Fitting a minibinder to an ASCH domain-containing protein

The surface our binder covers on this ASCH domain-containing protein is the end of a helix, the loop that follows it, and a neighboring patch from near the start of the chain. It mixes charged and nonpolar side chains with glycines, which leave the backbone exposed.

The target: MWPRIGGLRTLALGNPGEMRANLNALVLAGVKTATAGLLTDEYATENEELEHVGERLALVDDHDALLGVVEVTGVEVVRFADVPWEFARAEGEGDRSIEEWREGHRRYWTGVGFPVDDDSQVVCIRFRLVSAGDGGIATGDLGT

The starting binder, 83 residues long: MYRAFMERAEALREEFEAIREAGKDDERFEEAFKRIERRLRQLERAIRNREDPARIEKALDDYEEVLSVLYDDVYNGDELYYR

Predicted starting complex, target first:
Amino acid sequence: MWPRIGGLRTLALGNPGEMRANLNALVLAGVKTATAGLLTDEYATENEELEHVGERLALVDDHDALLGVVEVTGVEVVRFADVPWEFARAEGEGDRSIEEWREGHRRYWTGVGFPVDDDSQVVCIRFRLVSAGDGGIATGDLGT
Amino acid sequence: MYRAFMERAEALREEFEAIREAGKDDERFEEAFKRIERRLRQLERAIRNREDPARIEKALDDYEEVLSVLYDDVYNGDELYYR
Repeated sequence: MWPRIGGLRTLALGNPGEMRANLNALVLAGVKTATAGLLTDEYATENEELEHVGERLALVDDHDALLGVVEVTGVEVVRFADVPWEFARAEGEGDRSIEEWREGHRRYWTGVGFPVDDDSQVVCIRFRLVSAGDGGIATGDLGT
Repeated sequence: MYRAFMERAEALREEFEAIREAGKDDERFEEAFKRIERRLRQLERAIRNREDPARIEKALDDYEEVLSVLYDDVYNGDELYYR
């Protein structure tokens, strides 16, 4: 199961280190507003249910330190081959086409031990940043 | 057929052990190594128990590819494919 911080599920992006720091920076800059996970290998095997619209997640660094809070605005499960370009653009990770997005994500998941094929089910999470880093944690919980 | 499956699984195990030793001090791979260890044990058990050959074949194919990618990441060191 994923860690919880203040009752929120954590959002731990990518691999630890520079990759995670870069992805976190994109979220905090408002450039990254979506993330993708594998239904079987990242949710079911962790005994985690899908996120739901309105759920808040704790964006964390390598030490589980809270960097910000996001609120889920969309949840869809689609086949890997059917992930739409609009979603890949919302991920804000610099892909220039859906083909580039698929190639990079297949390589990423394969390299961390998660085999991927066209029929693999991908959880597509959309979100918005509701607070970042400082004393806004208490006020950010409500989203105003 | 299960003997051939076991030979492939033994080759995978040997390759994985070498990759894990090469990357043992790199925290980026720690969770992947744990995950792959569990999956190789499951695969080895499935072969010994003579489970469904189609599922065994797919798992062998999958983890041959996983190790090919992991080898490249561990030995060549360039992990920045997502940014």

Every structure and outcome here is a computed prediction, and none has been tested by experiment.

At the start, the binder's second helix sets A32, R35 and I36 against target residues V112 to F114. Its third helix lays Y63, V66 and V69 along the target's stretch from R107 to P115, and its tail loop reaches target M19 and Y108. Mutations are always in the binder, and each variant is built on, and compared with, the best design so far.

Which word fits the predicted binding of the L80P variant: stronger or weaker? Prediction: Neither; about equal. The tail's leucine only grazes target E18, while proline rests on target R107 and Y108. The new contacts bring no clear gain, so we keep the starting design.

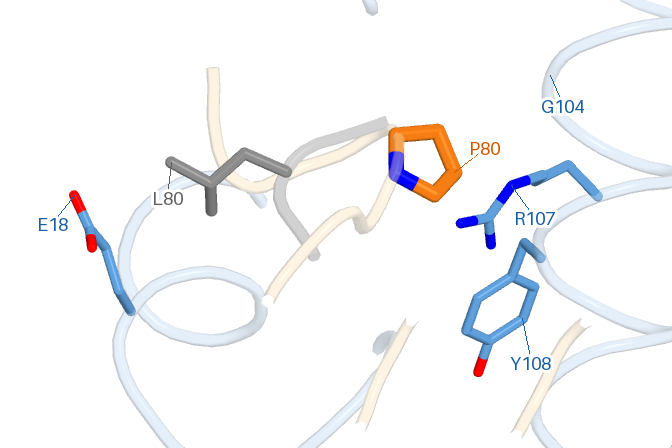
L80P, with the old side chain in gray, the new one in orange, and target E18, G104, R107 and Y108 in blue. The close-ups each come from a single predicted structure, whose polar contacts are dashed; only those that persist from model to model count as bonds in the text.

Consider I36F+Y81F. Does it raise, lower, or preserve modelled binding? Prediction: Lowers it sharply. Beforehand, binder I36 sits on target G113 and binder Y81 on target R107. Afterward, the binder cannot be placed reliably. A ring may be too bulky against the glycine, but we cannot separate that from the loss of the tyrosine's hydroxyl.

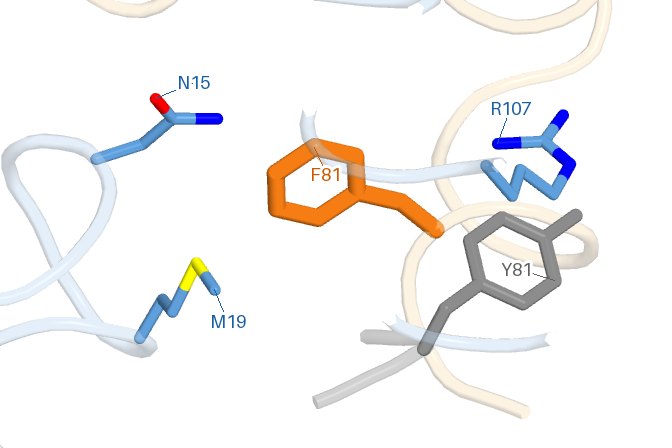
Y81F near target N15, M19 and R107, with the variant laid onto the earlier design's pose.

Is the R39Y variant expected to hold onto the target as well as before? Prediction: No, it holds on less well. The arginine, in the second helix, forms a salt bridge with target D41, whereas uncharged tyrosine merely brushes target D41 and G113. The tail also loses contacts with target N15 and Y108. A long, positive side chain seems better suited here.

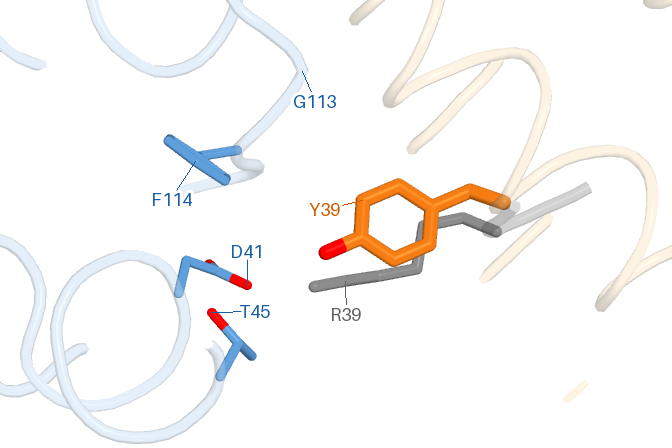
R39Y beside target D41, T45, G113 and F114.

Does R28N+Y82P strengthen predicted binding? Prediction: No, binding gets much weaker. Binder residue 28 skims target N15 and P16 either way. In the tail, proline gives up the tyrosine's contacts with target M19 and Y108 for target G104, and binder E79 loses its hydrogen bond to target N15. The tail looks the likelier cause, though neither mutation is tested alone.

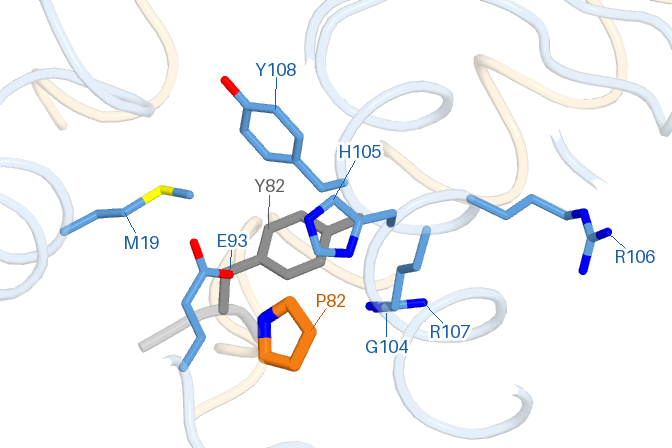
Y82P among target residues including M19, G104 and Y108.

What does R28K+Y63Q do to computed binding? Prediction: It weakens binding greatly. Lysine stays as peripheral as arginine. Binder Y63 hydrogen-bonds to the backbone of target G113 and leans on target P115, and glutamine does neither. Binder R39 picks up a bond to that glycine, but binder I36 comes off it and the tail loses contacts, suggesting a wider disturbance from the pair.

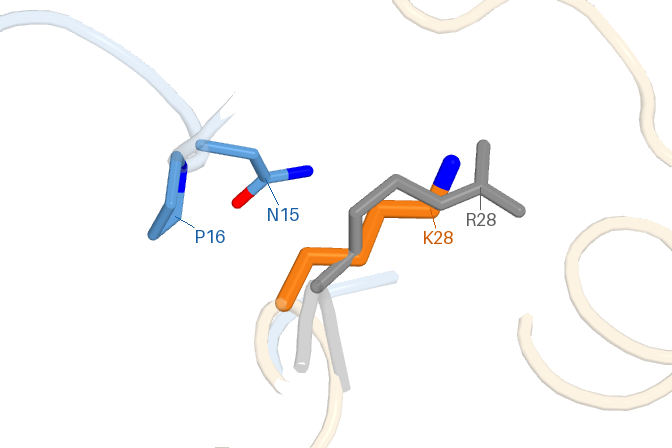
R28K next to target N15 and P16.

Is R28K+V66A a neutral change as far as predicted binding goes? Prediction: No, it is very detrimental. Binder V66 lies against target G113 and P115, while binder R28 hardly reaches the target. With both changed, no dependable bound arrangement emerges. Alanine may leave a gap under the third helix, although the lysine could share the blame.

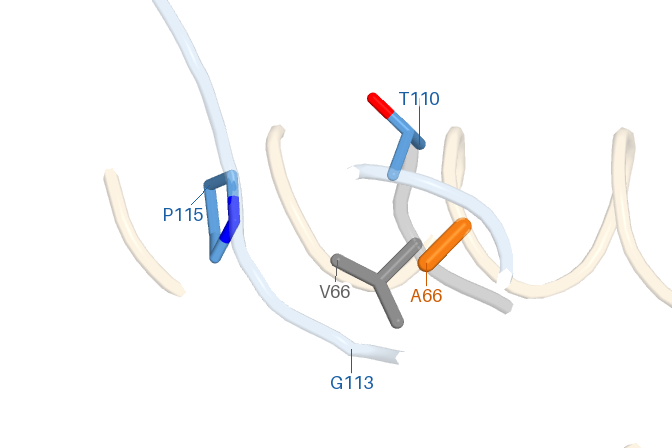
V66A with target T110, G113 and P115.

Stronger or weaker: which do you expect of R28Q+V66I? Prediction: Stronger. Glutamine remains at the fringe of target N15 and P16. Isoleucine, one carbon larger than valine, stays on target G113 but leaves target P115, which binder R39 now meets. Binder Y63 loses its contacts with both, and binder E79 its bond to target N15, so these appear dispensable. Fuller packing may explain the gain, but the credit belongs to the pair. This becomes the best design so far.

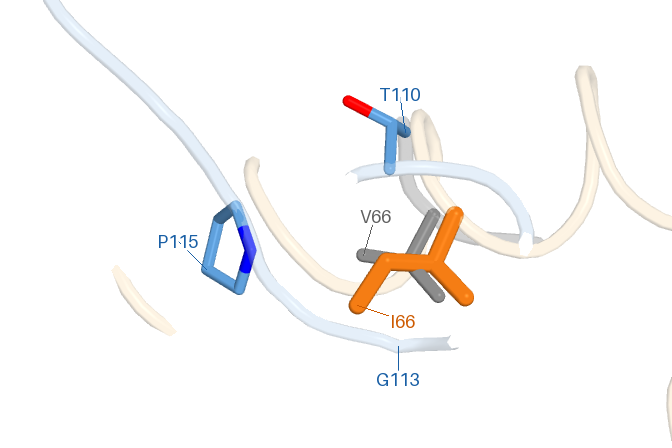
V66I beside target T110, G113 and P115.

Take D78N+Y81K. Does it raise, lower, or preserve modelled binding? Prediction: Preserves it. In the current design, neither tail position makes a lasting contact with the target, before or after mutation. That may be why removing a negative charge and adding a positive one matters so little. The pair is not kept.

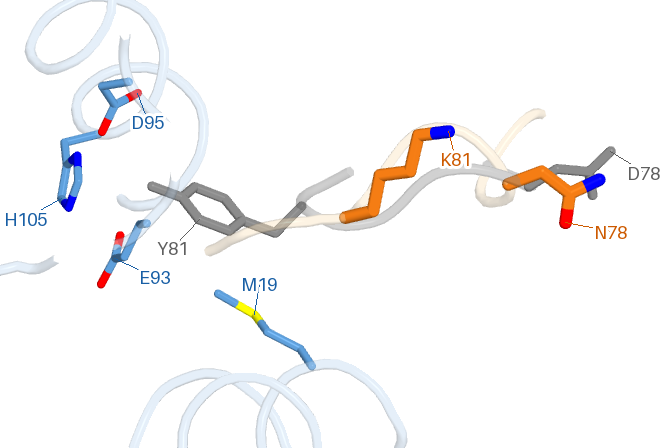
D78N+Y81K with target M19, E93, D95 and H105.

Should we expect the R35F variant to hold on as well as before? Prediction: No, less well. The arginine hydrogen-bonds to the backbone of target V112 and lies along target F114. Phenylalanine cannot make that bond, and instead presses on target D41, G113 and F114. Binder E31 and Y63 gain contacts, while binder R39 leaves target P115. The rigid ring may shift the fit unfavorably despite the added contacts.

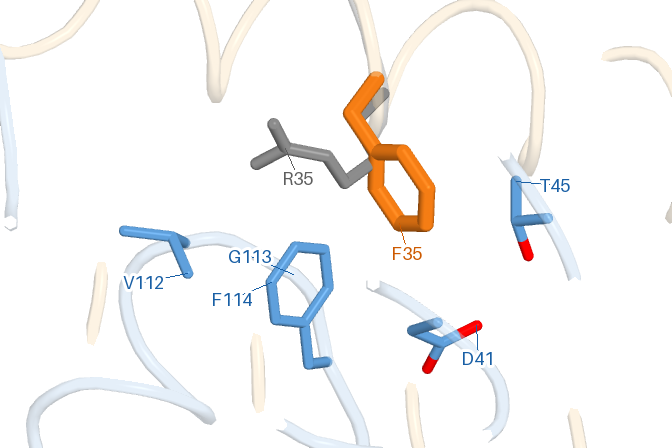
R35F near target D41, V112, G113 and F114.

Does E27I+R83F strengthen computed binding? Prediction: Yes, it does. The glutamate in the second helix has no stable partner, whereas isoleucine settles on target P16, a natural nonpolar match. At the tail's tip, arginine only glances off target E93 and G104, while phenylalanine rests against target E93. Either mutation or both may help, and both are carried forward.

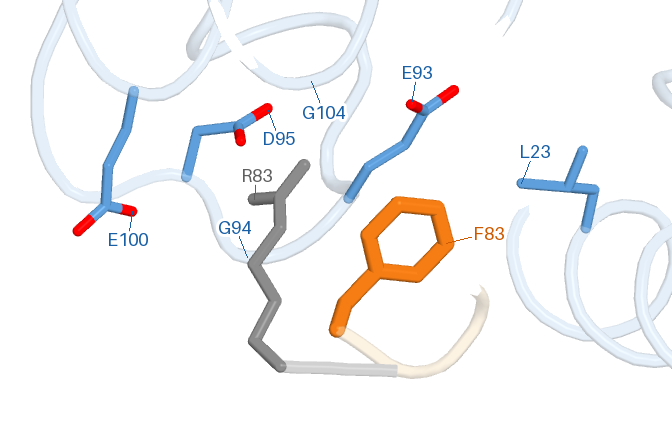
R83F among target residues including L23, E93 and G104.

What does D73Y do to predicted binding? Prediction: It weakens binding severely. The aspartate, in the third helix, forms a salt bridge with target R107, and tyrosine lays a ring against that arginine instead. Binder Y81 gains contact with target M19, but binder E79 comes near the like-charged target E18. The ring's bulk may be pushing the tail into a poorer position.

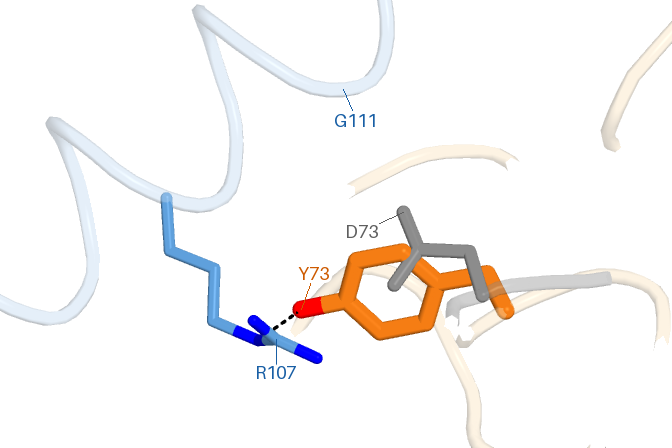
D73Y beside target R107 and G111.

Is I36T neutral for modelled binding? Prediction: No, it is highly detrimental. Isoleucine covers target G113, while the smaller, polar threonine keeps no consistent contact. Binder F83 newly meets target M19 and Y108, without making up the difference. The exposed backbone at this glycine seems to need a nonpolar partner with enough reach.

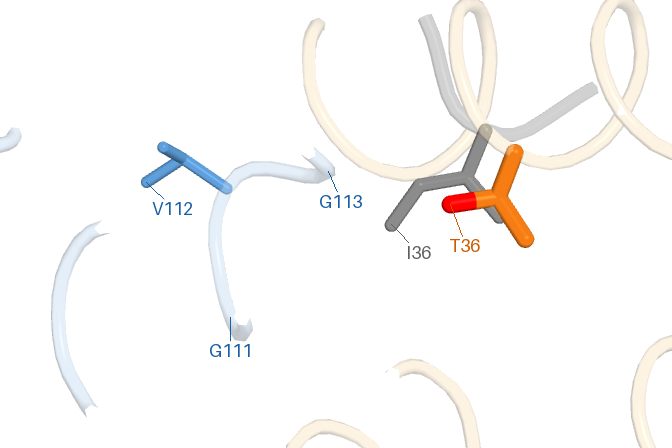
I36T with target G111, V112 and G113.

Pick a word for the predicted binding of F83K: stronger or weaker? Prediction: Neither; about the same. The ring rests on target E93, and lysine just brushes target E93 and G94, forming no salt bridge despite its charge. That ring contact apparently contributes little, which hints that E27I mattered more in the earlier pair. Phenylalanine stays.

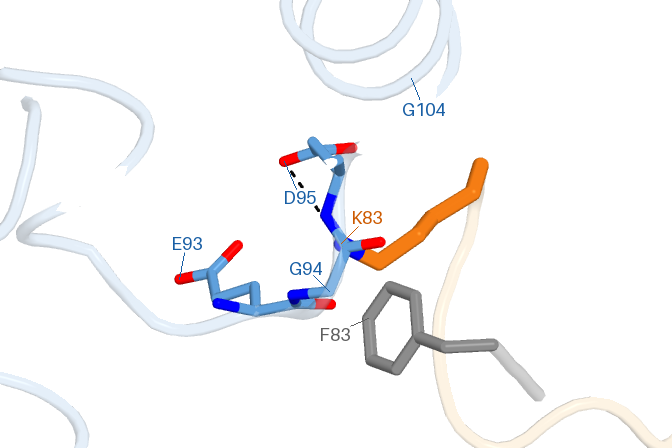
F83K near target E93, G94, D95 and G104, with the old binder laid onto the new pose.

Consider D73V. Does it raise, lower, or preserve computed binding? Prediction: Raises it. Valine gives up the salt bridge and scarcely meets target R107. Elsewhere, the backbones of binder Q28 and E79 gain hydrogen bonds to target N15 and R107 respectively, and binder L70 closes onto target G111. A compact side chain may let the binder seat better, which suggests that tyrosine's trouble was size more than lost charge. This is now the best design so far.

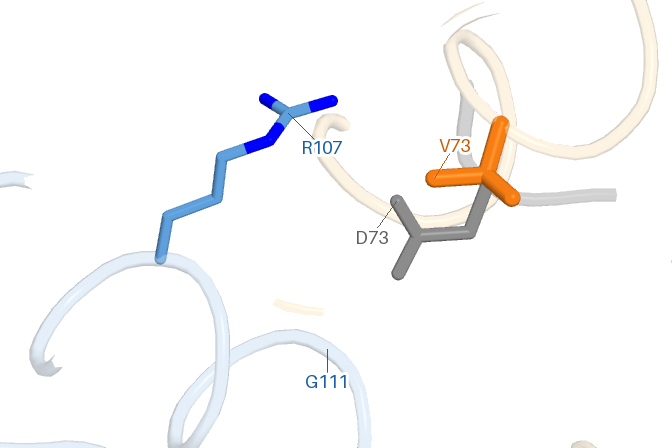
D73V beside target R107 and G111.

Is the V69H variant predicted to hold on as well as before? Prediction: No, far less well. This third-helix valine nestles among target R107, T110 and G111. With histidine, the binder's placement becomes uncertain, so there are no new contacts to read. A larger, polar ring probably fits poorly so close to the target helix.

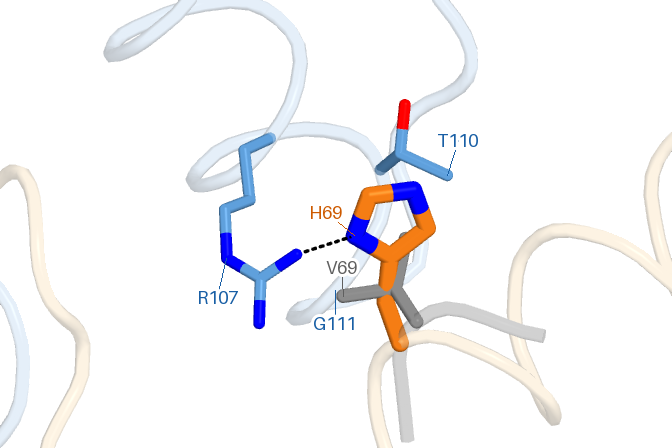
V69H with target R107, T110 and G111.

Does R35V+K58H strengthen modelled binding? Prediction: No, it stays about the same. Valine loses the arginine's bond to the backbone of target V112 but still covers target G113 and F114, and histidine drops a marginal contact with target D117. Binder E31 reaches target P16 as binder L70 leaves target G111. The hydrogen bond seems expendable, at least in this pair, and we keep neither mutation.

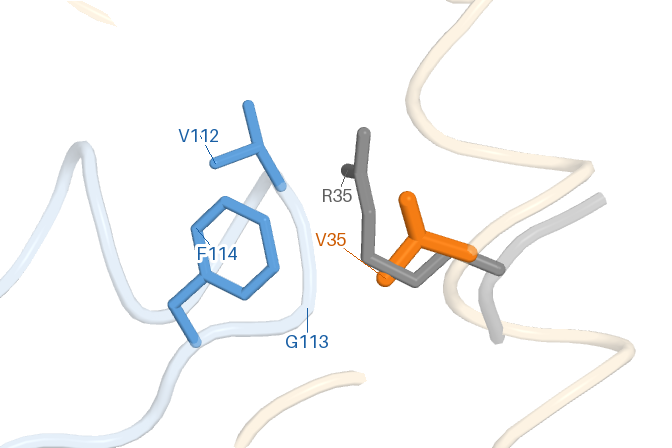
R35V next to target V112, G113 and F114.

What does Y81T do to expected binding? Prediction: It weakens binding greatly. By now the tyrosine is lodged among target M19, E93, G104, H105 and Y108, with a hydrogen bond to that glutamate. Threonine only grazes target M19 and G104, and binder Q28, L70 and F83 lose contacts too. The ring appears to have become an anchor, which would explain why lysine was tolerated earlier, when this position was unengaged.

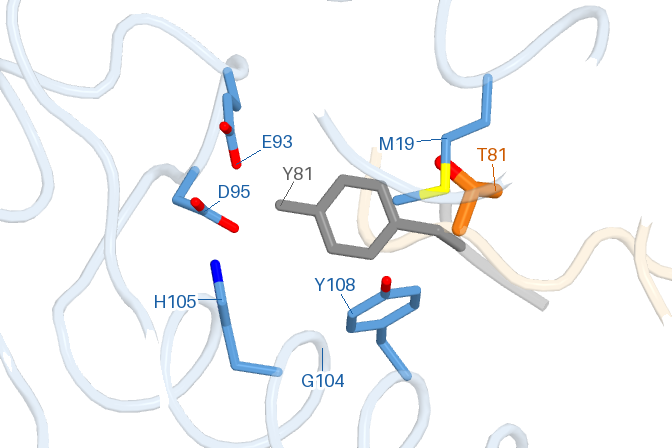
Y81T among target M19, E93, G104, H105 and Y108.

Is R35K+R39Y neutral as far as predicted binding goes? Prediction: No, it is strongly detrimental. The two arginines hydrogen-bond to the backbone of target V112 and G113 and lie across target G113 to P115. The variant finds no convincing position on the target. R39Y did harm alone in the starting design and may do so again, but the lysine's share is unknown.

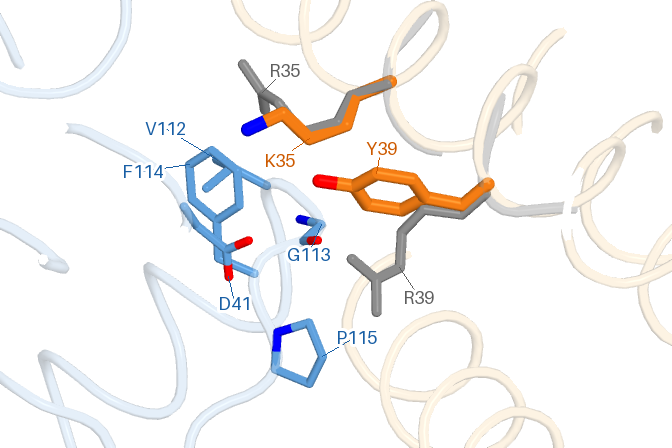
R35K+R39Y near target D41 and V112 to P115, with the variant laid onto the earlier design's pose.

The best design overall is the one reached with D73V, carrying E27I+R28Q+V66I+D73V+R83F. It is predicted to bind far better than the start, with a confidently modelled interface.

Its sequence: MYRAFMERAEALREEFEAIREAGKDDIQFEEAFKRIERRLRQLERAIRNREDPARIEKALDDYEEILSVLYDVVYNGDELYYF

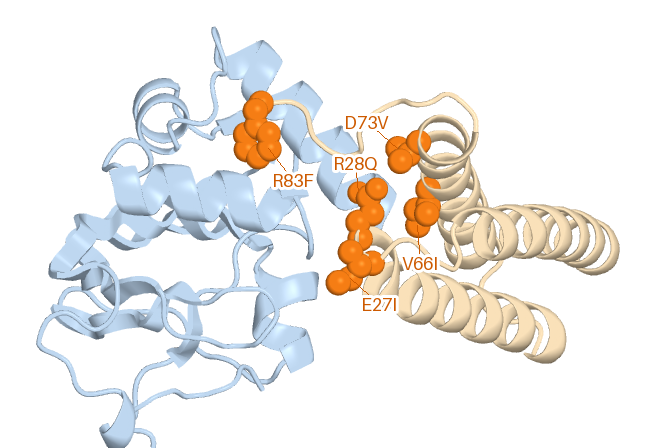
The whole final complex, with the target in pale blue, the binder in pale orange, and side chains that differ from the start as orange spheres.

So what does this target want from a binder? Over the target's stretch from T110 to G113, the predictions favor branched nonpolar side chains of closely matched size: binder I36, I66 and V69. Along the backbone of target V112 and G113, they favor arginine at binder position 39 and accept arginine or, in the pair tested, valine at 35. They prefer a compact valine at binder position 73 to a salt bridge, and probably favor binder I27 against target P16. Once the tail is seated, they favor binder Y81, with its ring among target M19, H105 and Y108 and a hydrogen bond to target E93. Binder positions 80 and 83 were more forgiving when tested.

The predictions argue against aromatic rings at binder positions 35, 39, 69 and 73, and against threonine at 36 or a seated 81. On the less certain evidence of paired mutations, they also discourage phenylalanine at 36, glutamine at 63, alanine at 66 and proline at 82.